Designing a minibinder against truncated hemoglobin YjbI

The target was the truncated hemoglobin YjbI from Breoghania.

Target sequence: MTTLYLRLGGRENIERFTYVIFDLMRHDDILAEELDRIDHPWVIDRLNSLLVFIFGGSPFYEGASIRSDFRALLASDHHYNRFACHFQTALQANAIDATLRREAQAVIELVRDYVLERQLA

Starting binder sequence: MSPKEELAEARRRIRRQLEEEGLEEIFDDVFEVFFQKMLQIIAAGKPLKTERLIQQALDEVKEKYRRRR

A model of the two together, with the target as the first chain:
């Protein structure tokens, strides 16, 4: 039995993806504005914890809540679209094959509405 | 049914059942537990058994709230 986490290369690769995503976000005109108001080591840790959790590397998200931790950075569909794009770029930069990238991207899109709080009634 | 469709259906079913029981106040907690379980199953490549996960989430949260009352 193999989780997406392990198929993506486990802890070492998830950490690499985290730093690549963070670097891309720092240079993204929209996301960089939000990042300037957030502690960078903290957001790197939050991103790493998110990816570990959603891909099955841990049974729990290690933080307050995904919604609470990410609402300042991922405030809209526009922000989320840029994050999702950078996630895909990070996988490509680390030679993750297209089939696995599509599986991972599907999980990123599944959590979109949850992260954006759109399903709250 | 796609995972997004399963998630939307589960949300409606959880809300409906809690409304019928007069327990709307625990909806967010139940859905959060369901969503976390659903993600773990999907990440493991296991078949998604939505009805079973809904019942597990309901049971787990209801037990938590009974102990606090």
């Amino acid at each position: 039995m193999t989780t997406l986490y392990l198929r993506l290369g486990g802890r070492e690769n998830i950490e690499r993806f985290t730093y690549v995503i963070f670097d891309l976000m720092r240079h993204d005109d929209i996301l960089a504005e939000e990042l300037d108001r957030i502690d960078h080591p903290w957001v790197i840790d939050r991103l790493n914890s998110l990816l570990v959790f959603i891909f099955g590397g841990s049974p729990f998200y290690e933080g307050a809540s995904i919604r609470s931790d990410f609402r300042a950075l991922l405030a809209s569909d526009h922000h989320y679209n840029r994050f999702a794009c950078h996630f895909q770029t990070a996988l490509q930069a680390n030679a993750i094959d297209a089939t696995l990238r599509r599986e991972a991207q599907a999980v990123i899109e599944l959590v979109r509405d949850y992260v954006l709080e759109r399903q709250l009634a | 049914m796609s995972p997004k469709e399963e998630l939307a259906e589960a949300r409606r079913r959880i809300r409906r059942q809690l409304e019928e029981e007069g327990l709307e106040e625990i909806f967010d907690d139940v859905f959060e537990v369901f969503f976390q379980k659903m993600l773990q199953i999907i990440a493991a490549g296991k078949p998604l058994k939505t009805e079973r996960l809904i019942q597990q989430a309901l049971d787990e949260v209801k037990e938590k709230y009974r102990r606090r009352r």

All structures and effects described here were predicted by computer rather than measured.

The first variant carried p.Phe35Asp, on the binder's second helix, where the phenylalanine lay against the target's Val111 and Tyr114. The modelled interaction got weaker, and the starting sequence remained the working design. The variant could not be placed on the target with confidence, so its contacts were unknown. A short, charged side chain was probably a poor substitute for a ring on this hydrophobic surface, since burying a charge without a partner is costly.

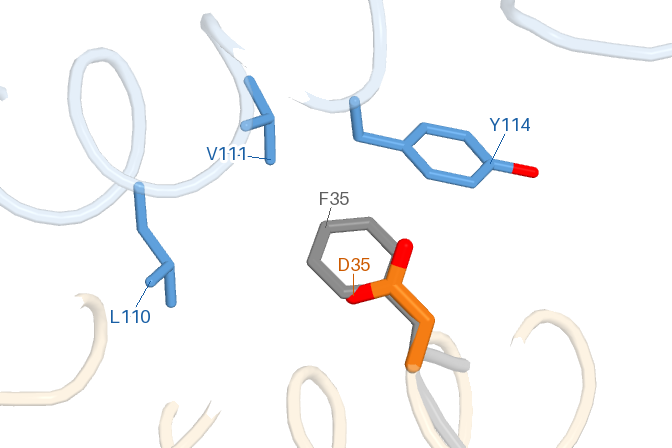
The p.Phe35Asp variant is laid onto the earlier design's pose, with the old side chain gray, the new one orange, and target Leu110, Val111 and Tyr114 blue. Only one of the repeated predictions is pictured each time, with dashes for its possible hydrogen bonds; the description keeps to bonds found in a majority of the models.

Further along that helix, p.Ile42Tyr replaced an isoleucine that only grazed the target's Val107 and Leu110. This weakened the modelled interaction and was not kept. Tyrosine made fuller contact with both residues, so the contacts alone did not explain the loss. A bulky, rigid ring may have been awkward to accommodate here.

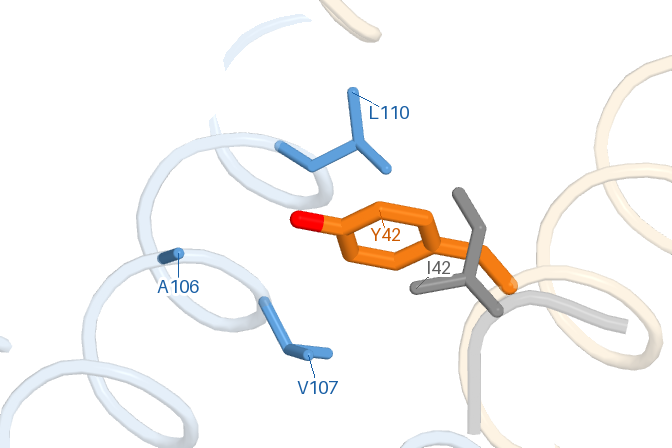
The p.Ile42Tyr change is shown with target Ala106, Val107 and Leu110.

With p.Met38Phe, a ring replaced a second-helix methionine that rested on the target's Leu110. The modelled interaction stayed about the same, and the working design kept methionine. Phenylalanine also met Leu110, and binder Ile42 settled against that leucine too. Either hydrophobic side chain seemed able to do the job.

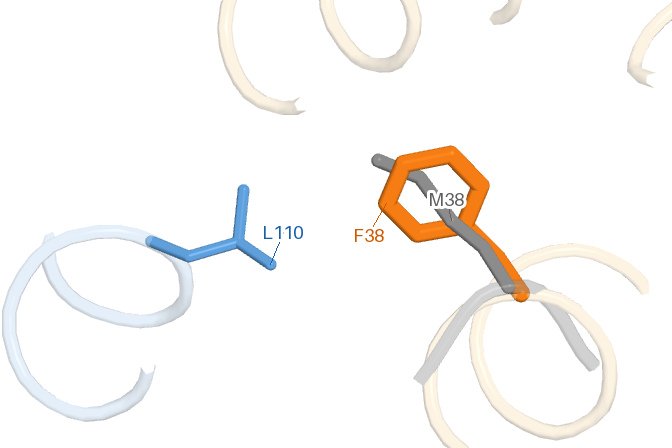
The p.Met38Phe change appears beside target Leu110.

The change p.Phe35Leu put a smaller hydrophobic residue in place of the ring touching target Val111 and Tyr114. The result was a weaker modelled interaction, so phenylalanine stayed. Leucine reached Tyr114 but not Val111, and the binder shifted. Its Asp28 gained a salt bridge to target Arg67, while its Glu32 met target Ser65 and hydrogen-bonded to the backbone of target Ile66. Meanwhile binder Leu39 left target Phe53, and binder Gln40 lost its hydrogen bonds to the target backbone. The new contacts apparently did not make up for those surrendered.

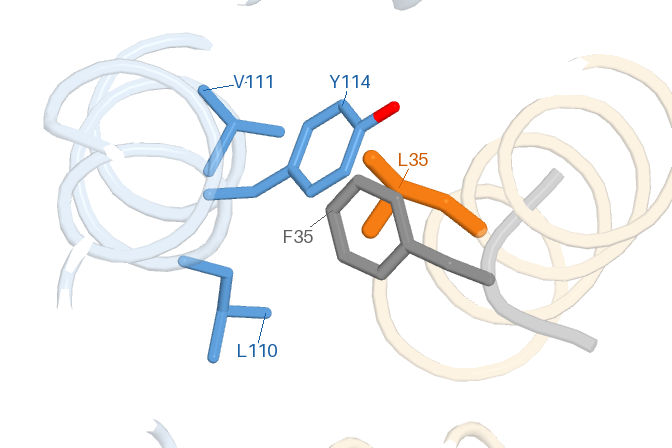
Target Leu110, Val111 and Tyr114 are drawn around p.Phe35Leu.

Next, p.Ile42Phe altered the isoleucine lying lightly against target Val107 and Leu110. The modelled interaction came out weaker, and the change was dropped. The ring contacted both residues and target Ala106 as well. Because phenylalanine lacks tyrosine's hydroxyl, aromatic bulk was the likelier problem in both variants, although the contacts revealed no specific fault.

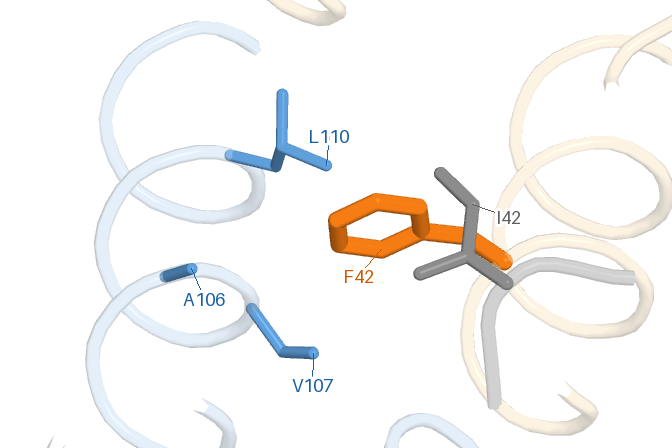
The p.Ile42Phe change is shown with target Ala106, Val107 and Leu110.

In p.Gln40His, the residue replaced was a second-helix glutamine that hydrogen-bonded to the target backbone at Phe53 and Ser58 and leaned on target Phe53 and Pro59. The modelled interaction weakened, and glutamine was retained. Histidine preserved these contacts except for the hydrogen bond to Phe53. Its ring probably could not position a donor as well as glutamine's flexible side chain did.

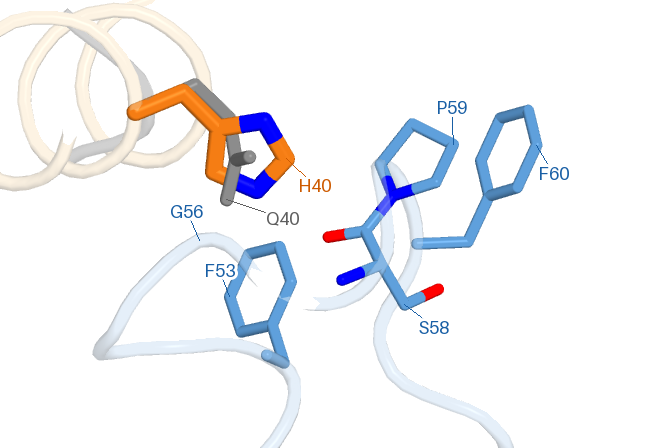
The p.Gln40His change appears with target Phe53, Ser58 and Pro59.

On the binder's first helix, p.Arg11His replaced an arginine that just brushed target Gln119. The modelled interaction got stronger, and this variant became the working design. His11 lay against target Leu120, as did binder Leu7 and Phe31, while binder Phe35 gained contact with target Leu110. A hydrogen bond from binder Glu32 to target Tyr114 was lost. The more compact histidine may have let neighboring hydrophobic side chains close around Leu120, spreading the benefit beyond the changed position.

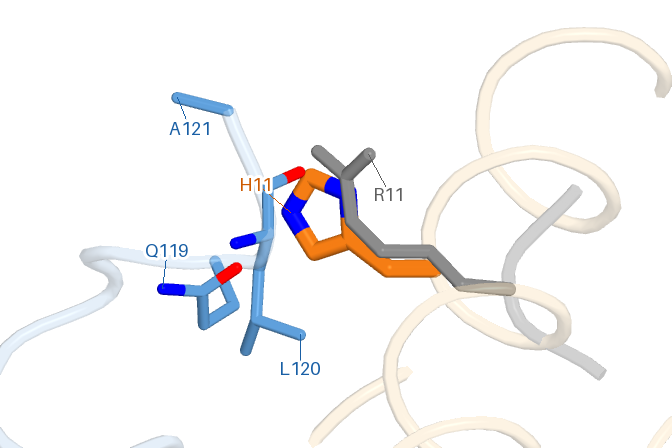
Target Gln119, Leu120 and Ala121 are drawn beside p.Arg11His.

In that background, p.Phe35Val exchanged a ring now spanning target Leu110, Val111 and Tyr114 for a short, branched side chain. The modelled interaction became far weaker, and the change was discarded. Valine touched only Tyr114. Binder Leu39 moved from target Leu110 to Val111, binder Leu7 lost target Leu120, and binder Lys4 came near the like charge of target Arg112. Valine was probably too small to cover the patch, and it is also less favorable in a helix.

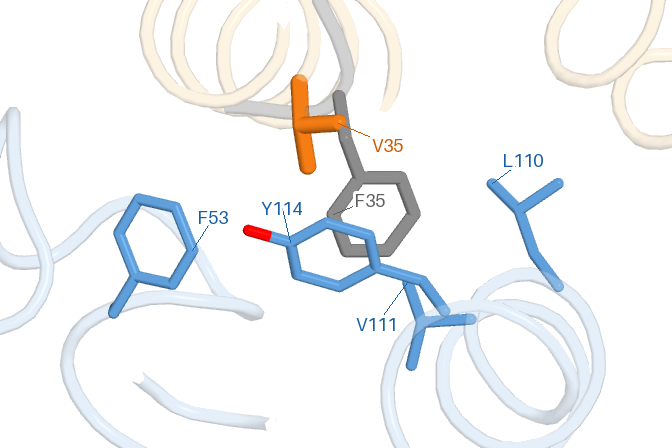
The p.Phe35Val change is shown with target Phe53, Leu110, Val111 and Tyr114.

The variant p.Gln36Lys altered a second-helix glutamine that sat against target Phe53. It strengthened the modelled interaction, and Lys36 joined His11 in the working design. Lysine kept the Phe53 contact. Binder Gln40 now lay against Phe53 rather than target Pro59, binder Leu39 left Phe53, and binder Lys46 reached target Met1. Lysine's long hydrocarbon stem can rest on an aromatic ring, which may have helped, but no new salt bridge appeared and the contacts gave no clear explanation.

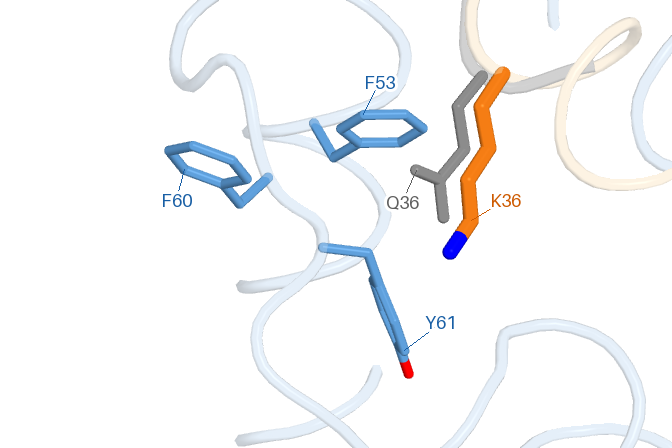
The p.Gln36Lys change appears with target Phe53, Phe60 and Tyr61.

With p.Gln40Asp, an acidic residue replaced the glutamine that touched target Phe53 and hydrogen-bonded to its backbone. A much weaker modelled interaction followed, leaving the working design as it was. No reliable arrangement of the complex emerged. Aspartate is shorter than glutamine and its charged side chain cannot donate a hydrogen bond, so it probably could not maintain the backbone link.

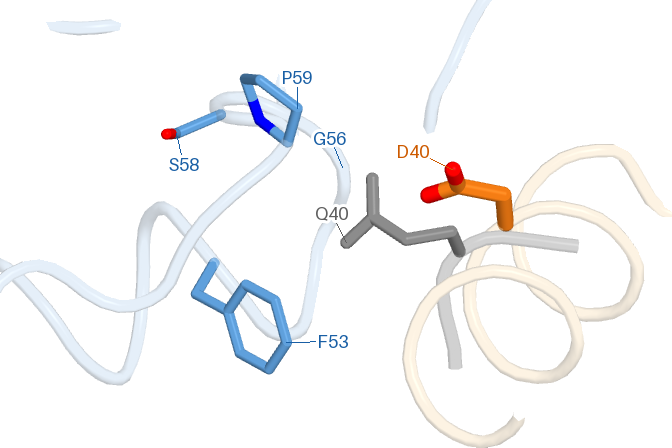
Target Phe53, Gly56, Ser58 and Pro59 are drawn around p.Gln40Asp.

The change p.Lys4Glu reversed a charge on the first helix. The lysine had formed a salt bridge with target Asp113, hydrogen-bonded to the backbone of target Glu109, and lain along target Glu109 and Leu110. The modelled interaction weakened sharply, and the change was not adopted. Glutamate retained only the Leu110 contact. Its negative charge was probably repelled by the acidic residues that had suited lysine.

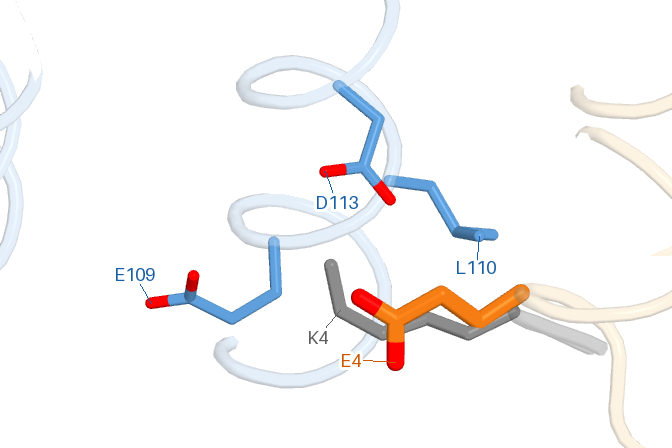
The p.Lys4Glu change is shown with target Glu109, Leu110 and Asp113.

Back on the second helix, p.Leu39Phe enlarged a leucine that touched target Ile54 and Leu110. This made the modelled interaction far weaker, so leucine stayed. The binder's placement was too uncertain for new contacts to be read. Leucine had bridged separate stretches of the target, and a broader ring may not have fitted between them despite being hydrophobic.

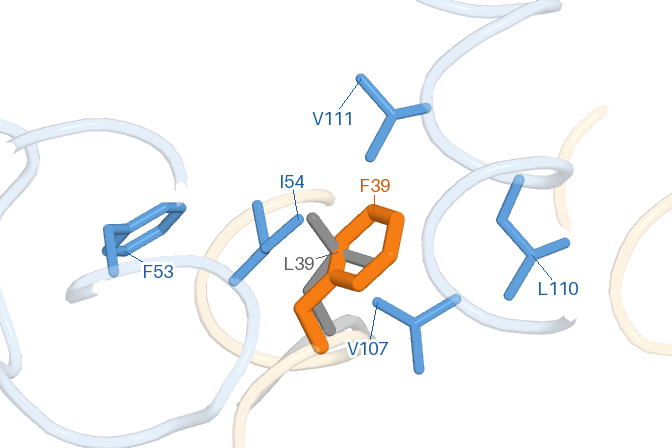
The p.Leu39Phe change appears among target Phe53, Ile54, Val107, Leu110 and Val111.

Then p.Phe35Leu was tried on the binder carrying His11 and Lys36, in which the ring contacted target Leu110, Val111 and Tyr114. The modelled interaction was much weaker, and phenylalanine was again retained. This time the prediction offered no trustworthy position for the binder. Together with the aspartate and valine variants, this suggested that the site needed the breadth of a ring as well as hydrophobic character.

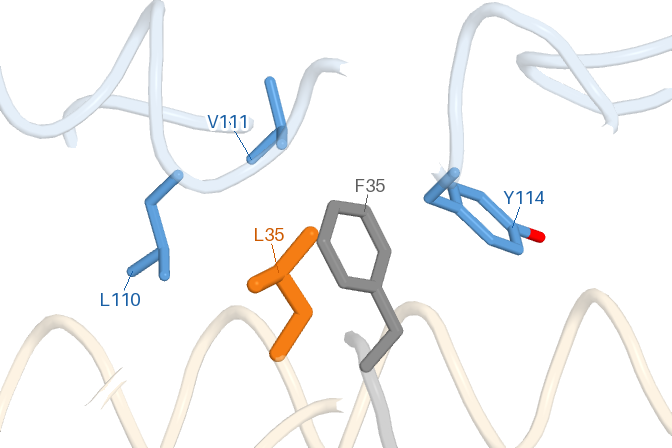
Target Leu110, Val111 and Tyr114 are shown beside p.Phe35Leu.

In p.Gln40Lys, a long basic side chain replaced the glutamine that rested on target Phe53 and bonded to its backbone. The modelled interaction lost a great deal of strength, and the variant was set aside. Lysine found no consistent partner, and binder Lys4 and Leu39 both lost contact with target Leu110. With histidine, aspartate and lysine all falling short, the site appeared to depend on the reach and geometry of glutamine's neutral amide.

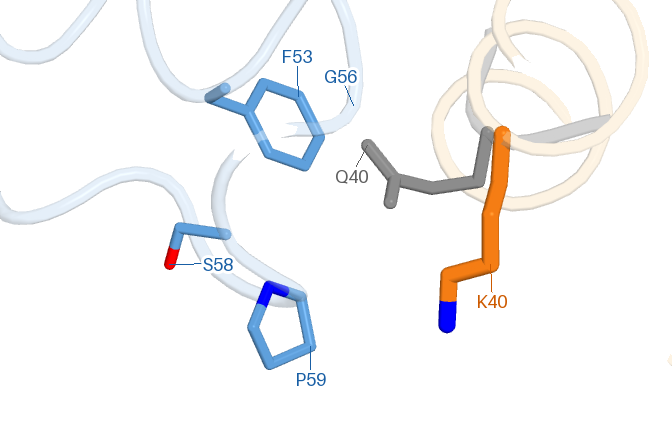
The p.Gln40Lys change is shown with target Phe53, Gly56, Ser58 and Pro59.

Near the end of the second helix, p.Ala44Ser added a hydroxyl to an alanine that skimmed target Thr2 and Thr3. The modelled interaction was essentially unchanged, and alanine was kept. Serine made similarly faint contact with those residues and with target Met1. The position probably lay too near the rim for so small a change to matter.

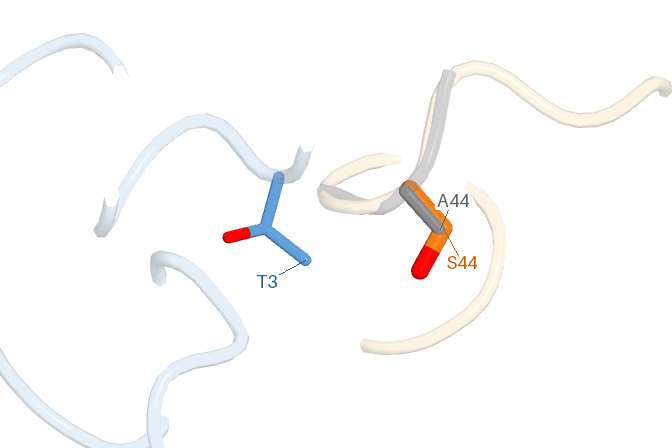
The p.Ala44Ser change appears beside target Thr3.

The variant p.Lys4Arg replaced the lysine that paired with target Asp113, touched target Glu109 and Leu110, and bonded to the Glu109 backbone. The modelled interaction grew stronger, and Arg4 entered the working design. Arginine gave up the backbone bond but still lay along Glu109 and Leu110, formed salt bridges with both Glu109 and Asp113, and hydrogen-bonded to target Gln119. Binder Leu7 also gained contact with Leu110. Arginine's broad charged group can serve several partners at once, which probably outweighed its closeness to the target's positive Arg112.

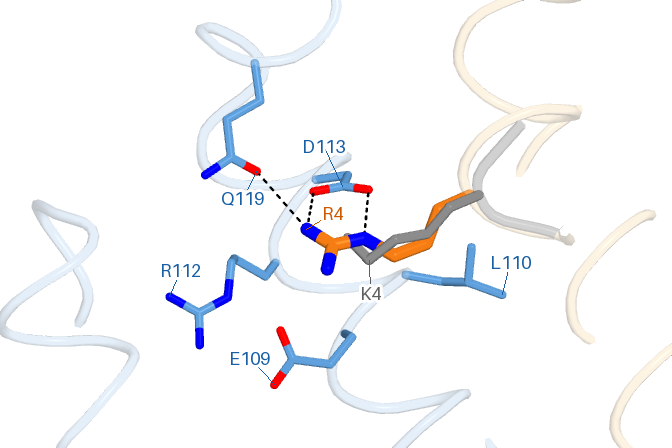
Target Glu109, Leu110, Arg112, Asp113 and Gln119 are drawn around p.Lys4Arg.

With p.Phe31Leu, the second helix exchanged a ring touching target Tyr114 and Leu120 for a smaller side chain. The modelled interaction got weaker, and the change was not carried forward. Leucine held on to Tyr114 but lost Leu120, while binder Arg12 gained a hydrogen bond to the Leu120 backbone. That bond apparently could not replace the ring's reach across both target side chains.

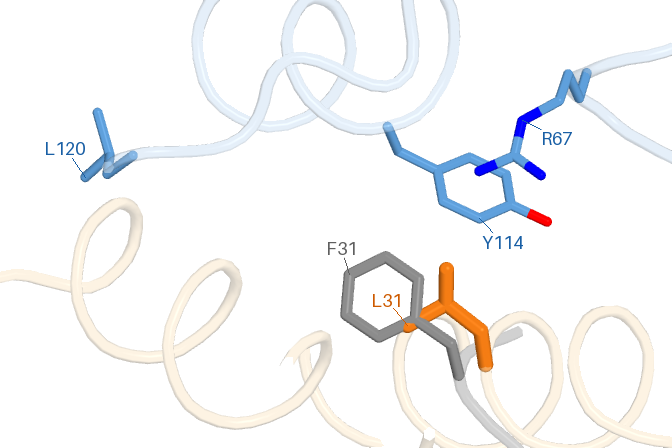
The p.Phe31Leu change is shown with target Arg67, Tyr114 and Leu120.

At the binder's C-terminal tail, p.Arg69Gln removed the charge from a residue with no lasting contact with the target. The modelled interaction held about level, and arginine remained. Glutamine likewise had no steady partner, as would be expected for a position away from the interface.

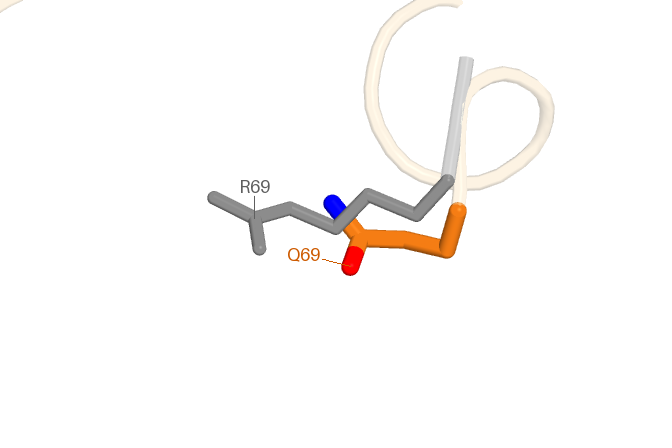
The p.Arg69Gln change is shown with no target residue near enough to draw.

The change p.Arg4His replaced the arginine that formed salt bridges with target Glu109 and Asp113, bonded to target Gln119 and touched target Leu110. It weakened the modelled interaction, so arginine stayed. Histidine still lay against Glu109 and Leu110 and hydrogen-bonded to Asp113, but the salt bridges and the Gln119 bond disappeared, and binder Leu7 lost Leu110. Shorter and mostly uncharged at neutral pH, histidine probably matched this acidic patch less well.

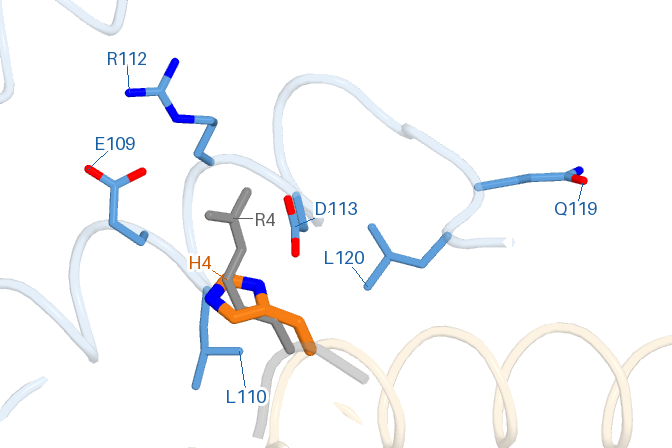
The p.Arg4His change appears with target Glu109, Leu110, Asp113 and Gln119.

The best design overall carried p.Lys4Arg + p.Arg11His + p.Gln36Lys. Its modelled interaction was far stronger than that of the starting binder, and its interface was predicted with confidence.

Final binder sequence: MSPREELAEAHRRIRRQLEEEGLEEIFDDVFEVFFKKMLQIIAAGKPLKTERLIQQALDEVKEKYRRRR

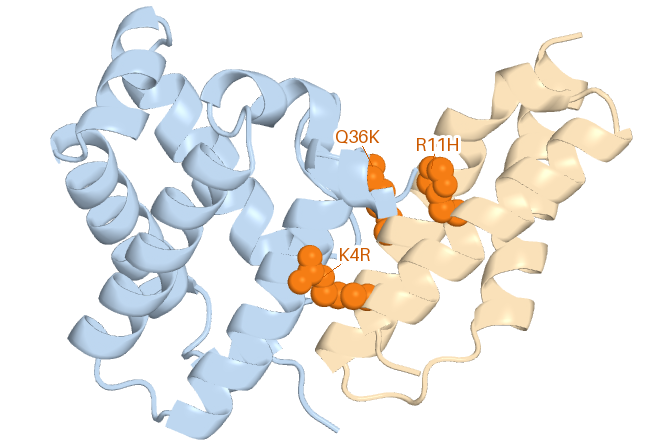
The whole final complex is shown with the target pale blue, the binder pale orange, and the side chains that differ from the start as orange spheres.

The predictions favored a binder with a closely fitted hydrophobic center. Binder Phe35 covered target Leu110, Val111 and Tyr114, binder Phe31 spanned target Tyr114 and Leu120, and binder Leu39 bridged target Ile54 and Leu110. Size appeared to matter in both directions: the modelled interaction weakened with smaller residues at binder positions 31 and 35, and with aromatic rings at 39 and 42. Position 38 accepted either methionine or phenylalanine.

Around that center, the predictions favored a long, positive side chain at binder position 4, preferably arginine, facing target Glu109 and Asp113. They preferred histidine to arginine at position 11, beside target Leu120, and lysine to glutamine at position 36, against target Phe53. Glutamine suited position 40, where it bonded to the backbone of that same phenylalanine. The polar changes to avoid were glutamate or histidine at position 4 and histidine, aspartate or lysine at position 40, while those tried at the outlying binder positions 44 and 69 made little predicted difference.